The starting design is a nanobody that sits against a helical face of its target, subunit IIA of a Lacticaseibacillus PTS lactose/cellobiose transporter. Every structure and binding outcome here is a computational prediction, not a measured result.

Target: MSEDEINKVSMQIILHAGDARNQISDALEKIGDQKFEAATNLLTAAQENIKKAHEAQTNTIQAAAQGTEIPYSVLFSHAQDTLMTIMSEMNIAKQLIRLFKRVDFKEE

Starting nanobody: EVQLVESGGGLVQAGGSLRLSCAASGSLSGVNLVGWYRQAPGKQRVVVASIDSSGSITYSNSVKGRFTISRDNAKNTVYLQMNSLKPEDTAVYYCWLNSRSSFNYWGQGTQVTVSS

A model of the two together, with the target as the first chain:
Amino acid sequence: MSEDEINKVSMQIILHAGDARNQISDALEKIGDQKFEAATNLLTAAQENIKKAHEAQTNTIQAAAQGTEIPYSVLFSHAQDTLMTIMSEMNIAKQLIRLFKRVDFKEE
Amino acid sequence: EVQLVESGGGLVQAGGSLRLSCAASGSLSGVNLVGWYRQAPGKQRVVVASIDSSGSITYSNSVKGRFTISRDNAKNTVYLQMNSLKPEDTAVYYCWLNSRSSFNYWGQGTQVTVSS
């Protein structure tokens, strides 16, 4: 696998992870506004992007496990780290929906 | 938050050239990626060219040798020089930036139409 090829995979991961992070950030704003259906829809869309990013990462890992030489790439390392942090944010956002649905907000 | 504004699109005959510009409202230094995607009618948005934080440039195979991406950090501007244009290059071209915090920012797109 060439440096160009690993960098192209890294761009796919970063693109989908970035879209997911945008959607999670928007969902958190909706949770704060008590718009829980909108937040859930955004998290569903974010999950689809996370799946696409994860698939690109997994295909690279499987190629390495089958003996394909994978060059070291700082961009690929960043892409993987970014994806893992966004998966954690997704899990937290889902729990915040559950928590905030139980809270009775008093408006003034 | 970063705003991206594309310019330079238009109608051109096959074999011609266009230069796209993308002005960013913030610094381009330190971003993870900046570059260009395009979307042909009825198709998914696909990468054309990008520059990463180390300055490494990546091109799609379909444009390699014909297109040149560059940036001017002093002007916070990214360029795409498109030479030897073909009808299959017809698409909306989007400027894309992935911030250091991993948020995606997109321009509104500029139409490039290549007539045969």
């Amino acid at each position: 696998m060439s440096e160009d090829e690993i960098n192209k995979v890294s761009m796919q991961i970063i693109l989908h992870a970035g879209d997911a992070r945008n959607q999670i950030s928007d969902a958190l704003e909706k949770i704060g506004d008590q718009k829980f259906e909108a937040a859930t829809n955004l998290l569903t869309a974010a999950q689809e992007n996370i799946k696409k990013a994860h698939e690109a990462q997994t295909n690279t890992i499987q190629a390495a496990a089958q003996g394909t030489e994978i060059p070291y790439s700082v961009l690929f390392s960043h892409a993987q780290d970014t994806l893992m942090t966004i998966m954690s944010e997704m899990n937290i956002a889902k729990q915040l929906i559950r928590l905030f649905k139980r809270v009775d907000f008093k408006e003034e | 938050e970063v705003q991206l504004v594309e310019s330079g699109g238009g109608l051109v005959q096959a074999g011609g050239s266009l230069r796209l510009s993308c002005a960013a409202s913030g610094s381009l230094s330190g971003v993870n990626l900046v570059g260009w995607y395009r979307q042909a009618p009825g198709k998914q948005r696909v990468v054309v060219a990008s520059i990463d934080s180390s300055g490494s440039i990546t091109y799609s195979n379909s444009v390699k040798g014909r297109f040149t991406i560059s940036r001017d950090n002093a002007k916070n501007t990214v360029y795409l020089q498109m030479n030897s244009l073909k009808p299959e290059d017809t698409a909306v071209y989007y400027c894309w930036l992935n911030s250091r915090s991993s948020f995606n920012y997109w321009g509104q797109g500029t139409q490039v139409t290549v007539s045969s």

Numbering runs sequentially along each chain, without an antibody scheme. The nanobody's L33, Y37, V47, T58, W96, N98 and W106 cover a hydrophobic patch formed by the target's M11, I14 and L15. Farther along, CDR3 residues 101 to 104 reach the target's more polar D19, R21, N22 and S25. At the edges, the nanobody's N32 hydrogen-bonds to target H78, and its K64 forms a salt bridge with target D4.

Every swap is in the nanobody. Each mutant is built on and compared with the template, meaning the best design so far.

Problem: What does D52Y/F103L, spanning CDR2 and CDR3, do to the starting design?

Solution: The mutant is far less likely to bind, by the model, and cannot be placed reliably. D52 has no lasting target contact, while F103 lies against the target's R21, N22 and S25. Either the bulky tyrosine or the loss of the phenyl ring could be responsible.

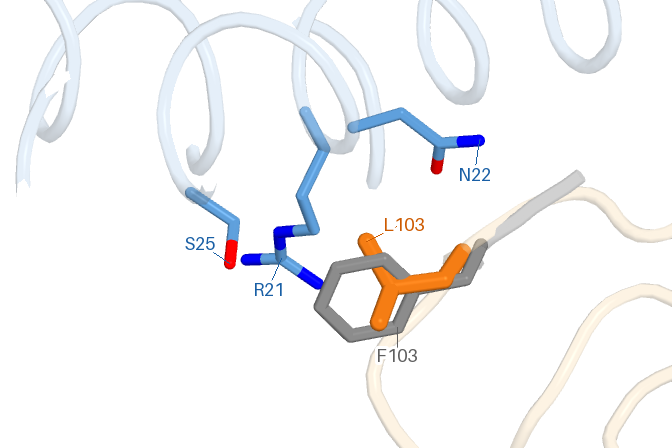
F103L beside target R21, N22 and S25, with the old side chain gray, the new one orange and the target's residues blue. The close-ups each come from a single predicted structure, whose polar contacts are dashed; the discussion ignores those that don't recur across predictions.

Problem: How does I57T/S101N, with a swap in CDR2 and another in CDR3, fare?

Solution: The pair is predicted to be harmless but no gain, so the template stays. Neither residue at 57 holds onto the target. Position 101 hydrogen-bonds to target R21 through its backbone, which asparagine offers just as serine does.

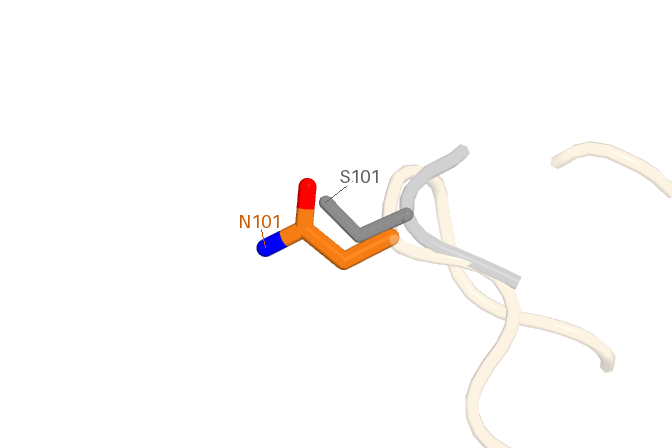
S101N, with no target residue near enough to draw.

Problem: What happens with F103L alone?

Solution: Affinity is expected to stay about level, and the swap is not kept. Leucine still meets target R21 and N22 but falls short of S25. Elsewhere, the nanobody gains framework contacts with M11, Q12 and D19 while easing away from H78 and I14. This tolerance points to D52Y as the trouble in the first mutant.

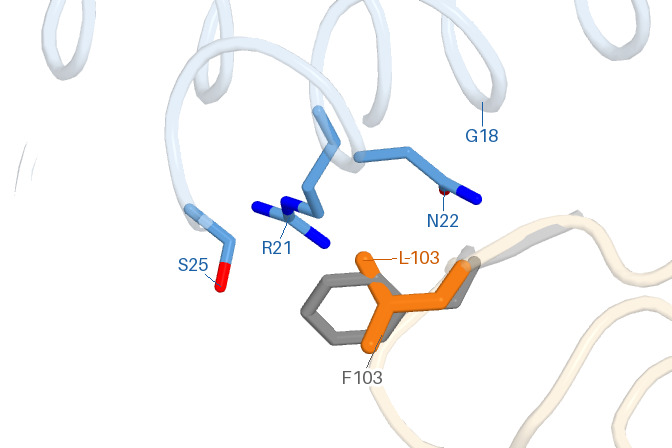
F103L among target G18, R21, N22 and S25.

Problem: What comes of enlarging a CDR2 and a CDR3 side chain with S50L/N98W?

Solution: This is predicted to be very harmful, leaving no dependable bound structure. S50 only grazes target M11, whereas N98 already rests against I14. Tryptophan may not fit there, though the two swaps cannot be separated.

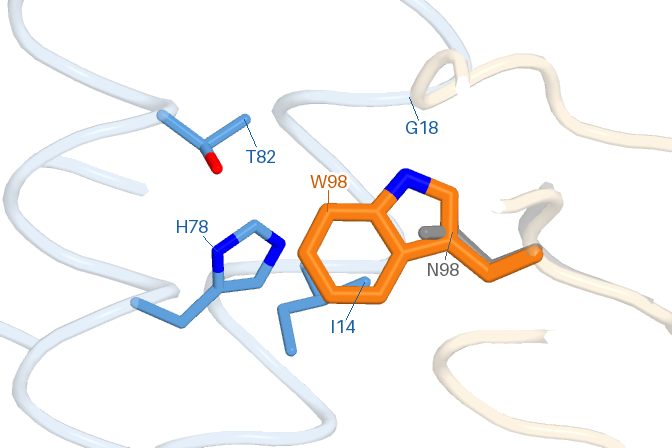
N98W near target I14, G18, H78 and T82, with the mutant laid onto the template's pose.

Problem: How does another aliphatic residue, in F103I, behave in CDR3?

Solution: The swap is expected to reduce affinity sharply, and the model finds no convincing placement. Phenylalanine and leucine both lie along target R21 and N22, and both branch farther from the backbone than isoleucine. Branching at the beta carbon may distort the loop or spoil that fit.

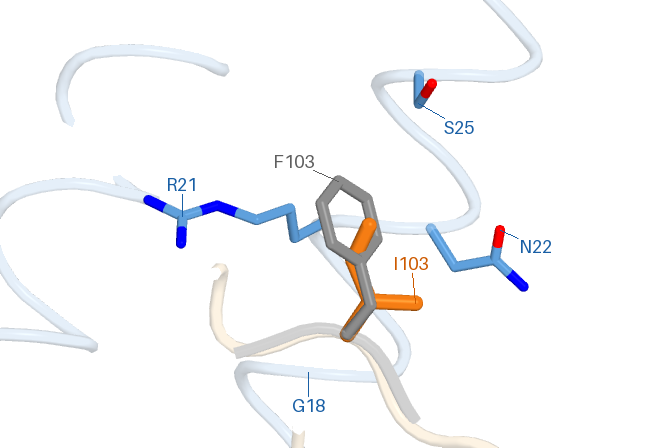
F103I with target G18, R21, N22 and S25.

Problem: What if T58F/N98L makes CDR2 and CDR3 more hydrophobic?

Solution: By the model, the mutant is much less likely to bind, and its position becomes uncertain. T58 and N98 already touch target M11 and I14, so the replacements may crowd them. Both mutants that replace N98 fare badly, but each carries a second swap.

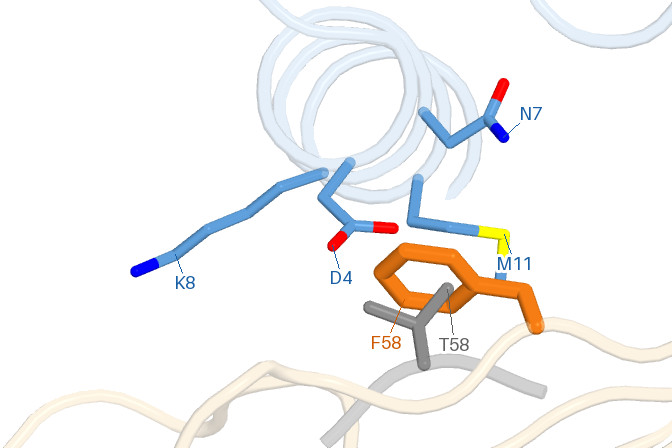
T58F near target D4, N7, K8 and M11.

Problem: What does S101Q/F103L, entirely within CDR3, do?

Solution: It is expected to enhance affinity and becomes the template. Q101 keeps the backbone hydrogen bond to target R21, and L103 meets R21 and N22. In the framework, Y37 reaches target M11 and R45 engages Q12 and L15, while N32 loosens from H78. Since F103L alone is predicted to be neutral, glutamine appears to make the difference, though its own contacts do not show why.

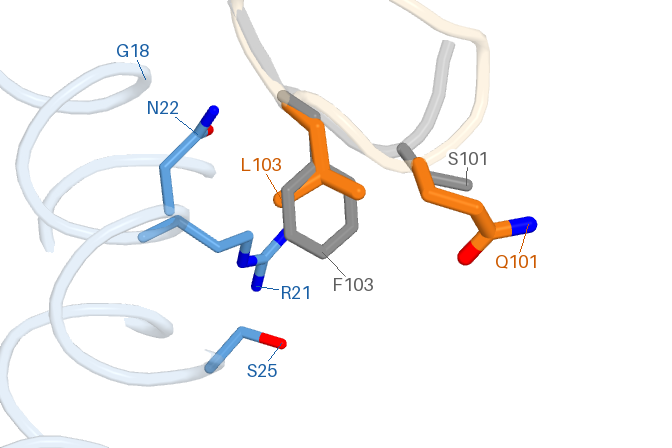
S101Q and F103L with target G18, R21, N22 and S25.

Problem: What is the effect of S102Y/N104T, on either side of L103?

Solution: The pair is predicted to be severely harmful, with no trustworthy complex. In the template, S102 leans on target R21. N104 sits against target G18 and hydrogen-bonds to D19 and the backbone of L15, while its own backbone bonds to N22. Threonine probably cannot reproduce this network, and tyrosine may add crowding.

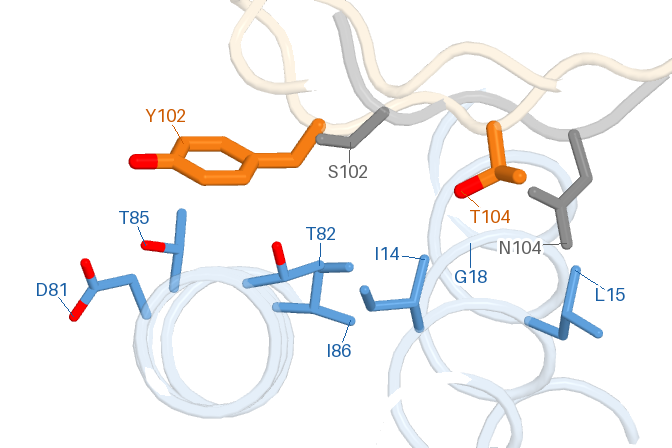
S102Y and N104T near target I14, L15, G18 and T82.

Problem: How does the single CDR3 swap N104S fare?

Solution: A large reduction in affinity is expected, again without a settled pose, and here position 104 alone is responsible. Asparagine's amide can donate and accept hydrogen bonds, and a shorter hydroxyl side chain probably cannot bridge target L15 and D19.

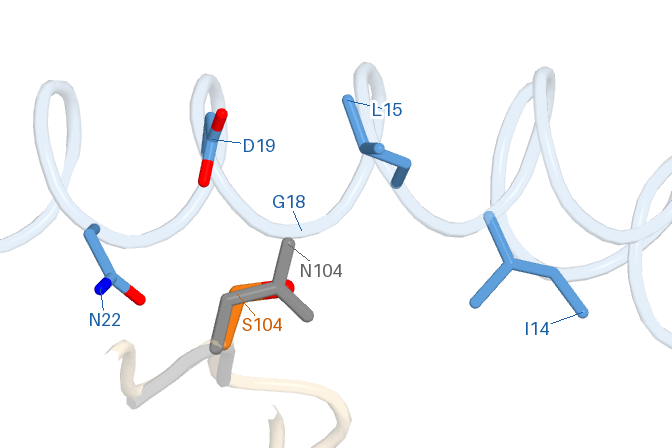
N104S with target I14, L15, G18, D19 and N22.

Problem: What does an aromatic ring in CDR2, from S50F, bring?

Solution: This mutant is far more likely to bind, by the model, and takes over as the template. Where serine merely brushes target M11, phenylalanine presses against both M11 and L75. The ring seems to fill spare room beside these nonpolar side chains. This casts more suspicion on N98W in the earlier pair, although leucine at 50 remains untested alone.

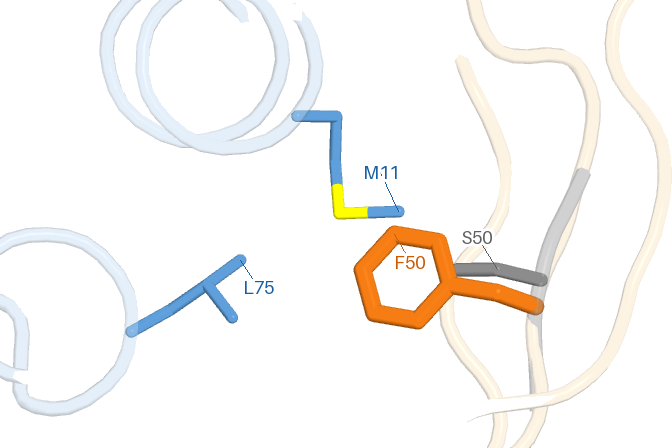
S50F beside target M11 and L75.

Problem: What follows from S102G/L103F in CDR3?

Solution: The mutant is much less likely to bind, by the model. F103 regains target S25, but G102 only skims G18 and R21. Y37 loses a hydrogen bond to the backbone of target M11, and R45 and N61 lose their holds on L15 and D4. Gains by K64, W96 and N98 evidently do not compensate. Glycine may loosen the loop, but its effect is not isolated.

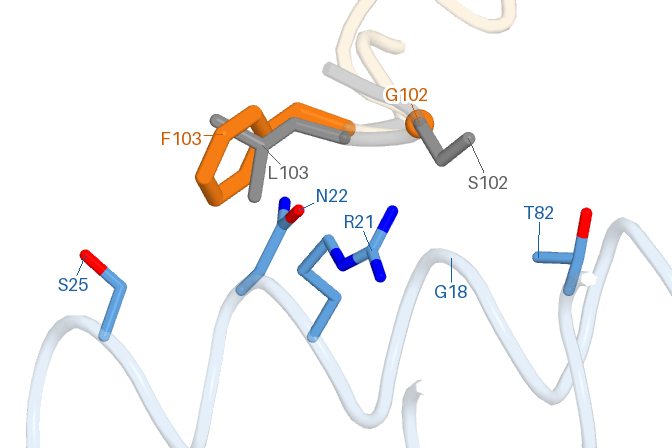
S102G and L103F with target G18, R21, N22, S25 and T82.

Problem: How does the neighbouring CDR3 pair Q101G/S102T fare?

Solution: These swaps are predicted to be strongly harmful. The backbone hydrogen bond from 101 to target R21 disappears, T102 hardly reaches R21, and L33 slips off M11. Serine, asparagine and glutamine at 101 all keep that bond, so glycine's flexibility may let the backbone drift.

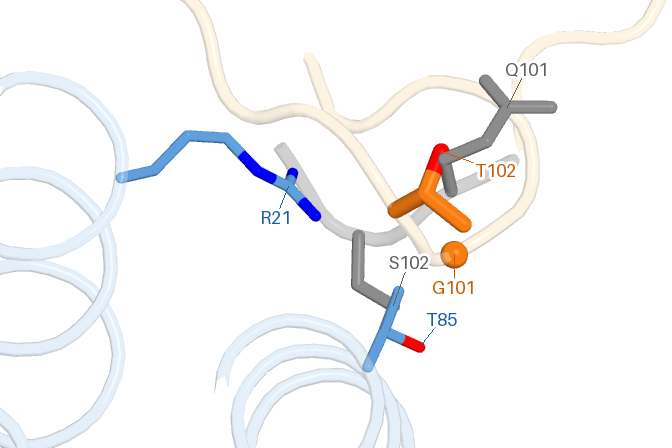
Q101G and S102T near target R21 and T85, with the template laid onto the mutant's pose.

Problem: What does N32I/L103F, spanning CDR1 and CDR3, do?

Solution: It is expected to reduce affinity, though less drastically. I32 makes firmer contact with target H78, F103 reaches S25, and L33, T58 and K64 gain contacts. However, F50 leaves target L75, R45 leaves L15, and Y37 loses its hydrogen bond to M11. The gains may come at the cost of a better seating overall.

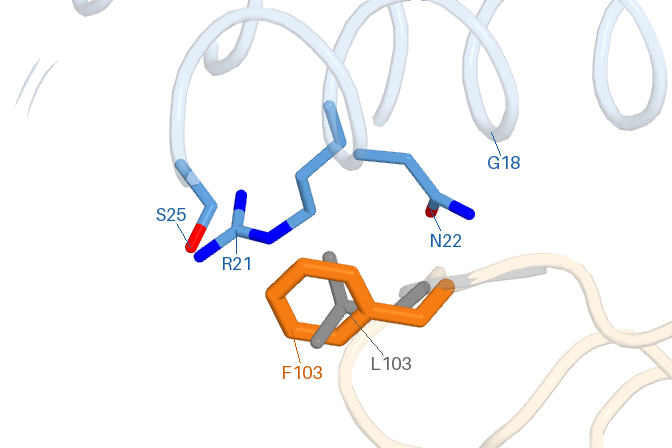
L103F among target G18, R21, N22 and S25.

Problem: And what of L33F/L103F, with the CDR1 swap one position along?

Solution: This pair is predicted to be helpful and becomes the template. L33 touches target M11 and I14, whereas F33 spans I14, L75 and H78. F50 gives up L75, Y37 eases off the M11 side chain, and F103 adds S25. Because L103F also appears in two poorer mutants, the wider reach of F33 is the likelier cause, though it is never tested alone.

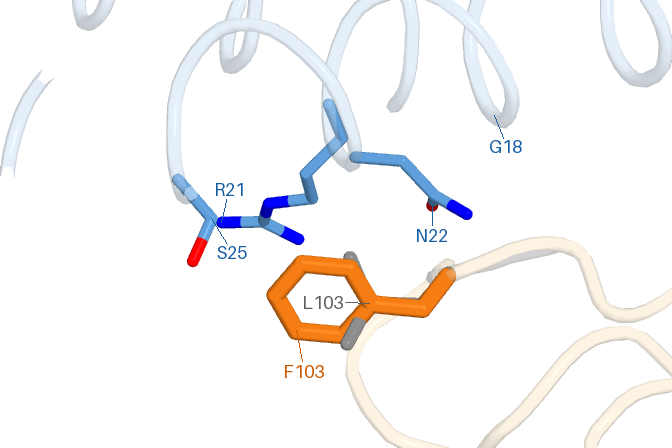
L103F alongside target G18, R21, N22 and S25.

Problem: What happens when F50Y/S102T adds a hydroxyl in CDR2 and a methyl in CDR3?

Solution: The pair is predicted to be harmless, without enough benefit to replace the template. Y50 covers target M11 as F50 does. T102 hydrogen-bonds to target R21 and rests against T82, both of which serine only grazes in this template. That tolerance suggests Q101G drives the earlier loss with Q101G/S102T, although the templates differ.

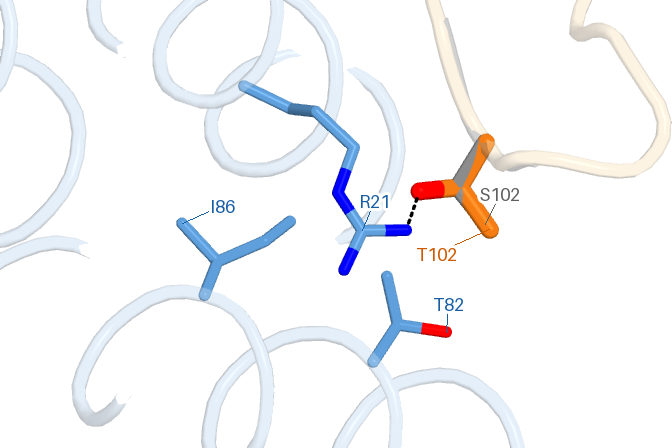
S102T with target R21, T82 and I86.

Problem: What does S102I/F103L, two aliphatic swaps in CDR3, do?

Solution: Affinity is expected to fall steeply. I102 makes no lasting contact, and position 103 leaves target R21, N22 and S25 for V74, suggesting a shifted pose. Leucine at 103 is tolerated in earlier templates, so the larger, nonpolar residue at 102 is the likelier cause.

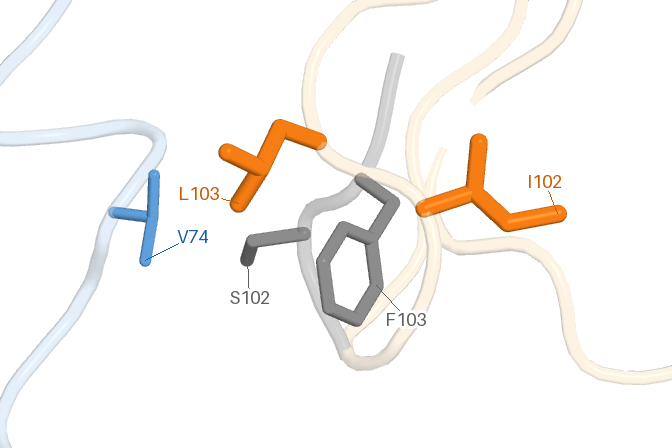
S102I and F103L near target V74, with the template laid onto the mutant's pose.

The best design overall carries L33F/S50F/S101Q, with position 103 back to phenylalanine. By the model, it is far more likely to bind than the start, and its interface is predicted with confidence.

Final nanobody: EVQLVESGGGLVQAGGSLRLSCAASGSLSGVNFVGWYRQAPGKQRVVVAFIDSSGSITYSNSVKGRFTISRDNAKNTVYLQMNSLKPEDTAVYYCWLNSRQSFNYWGQGTQVTVSS

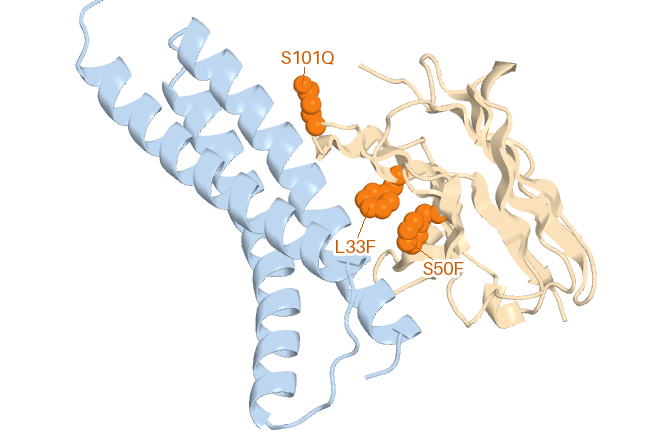
The whole final complex, with the target pale blue, the nanobody pale orange and side chains that differ from the start as orange spheres.

The predictions favor a binder that covers the target's M11, I14, L15 and L75 with aromatic side chains: phenylalanine or tyrosine at 50, and phenylalanine at 33, which also reaches H78. The nanobody's Y37, R45, V47, W96 and W106 complete that cover, with N61 at target D4. On the polar side, they favor N104 bonding to target L15, D19 and N22, glutamine at 101 with its backbone bonded to R21, a small hydroxyl residue at 102, and phenylalanine or, in earlier templates, leucine at 103.

The clearest things to avoid, by the model, are isoleucine at 103 and serine at 104. Paired swaps also argue, less firmly, against glycine at 101 or 102, isoleucine at 32, and bulky replacements at 52, 58, 98 or 102. Added bulk seems to pay where there is room beside the hydrophobic patch and the CDR3 hydrogen bonds stay intact.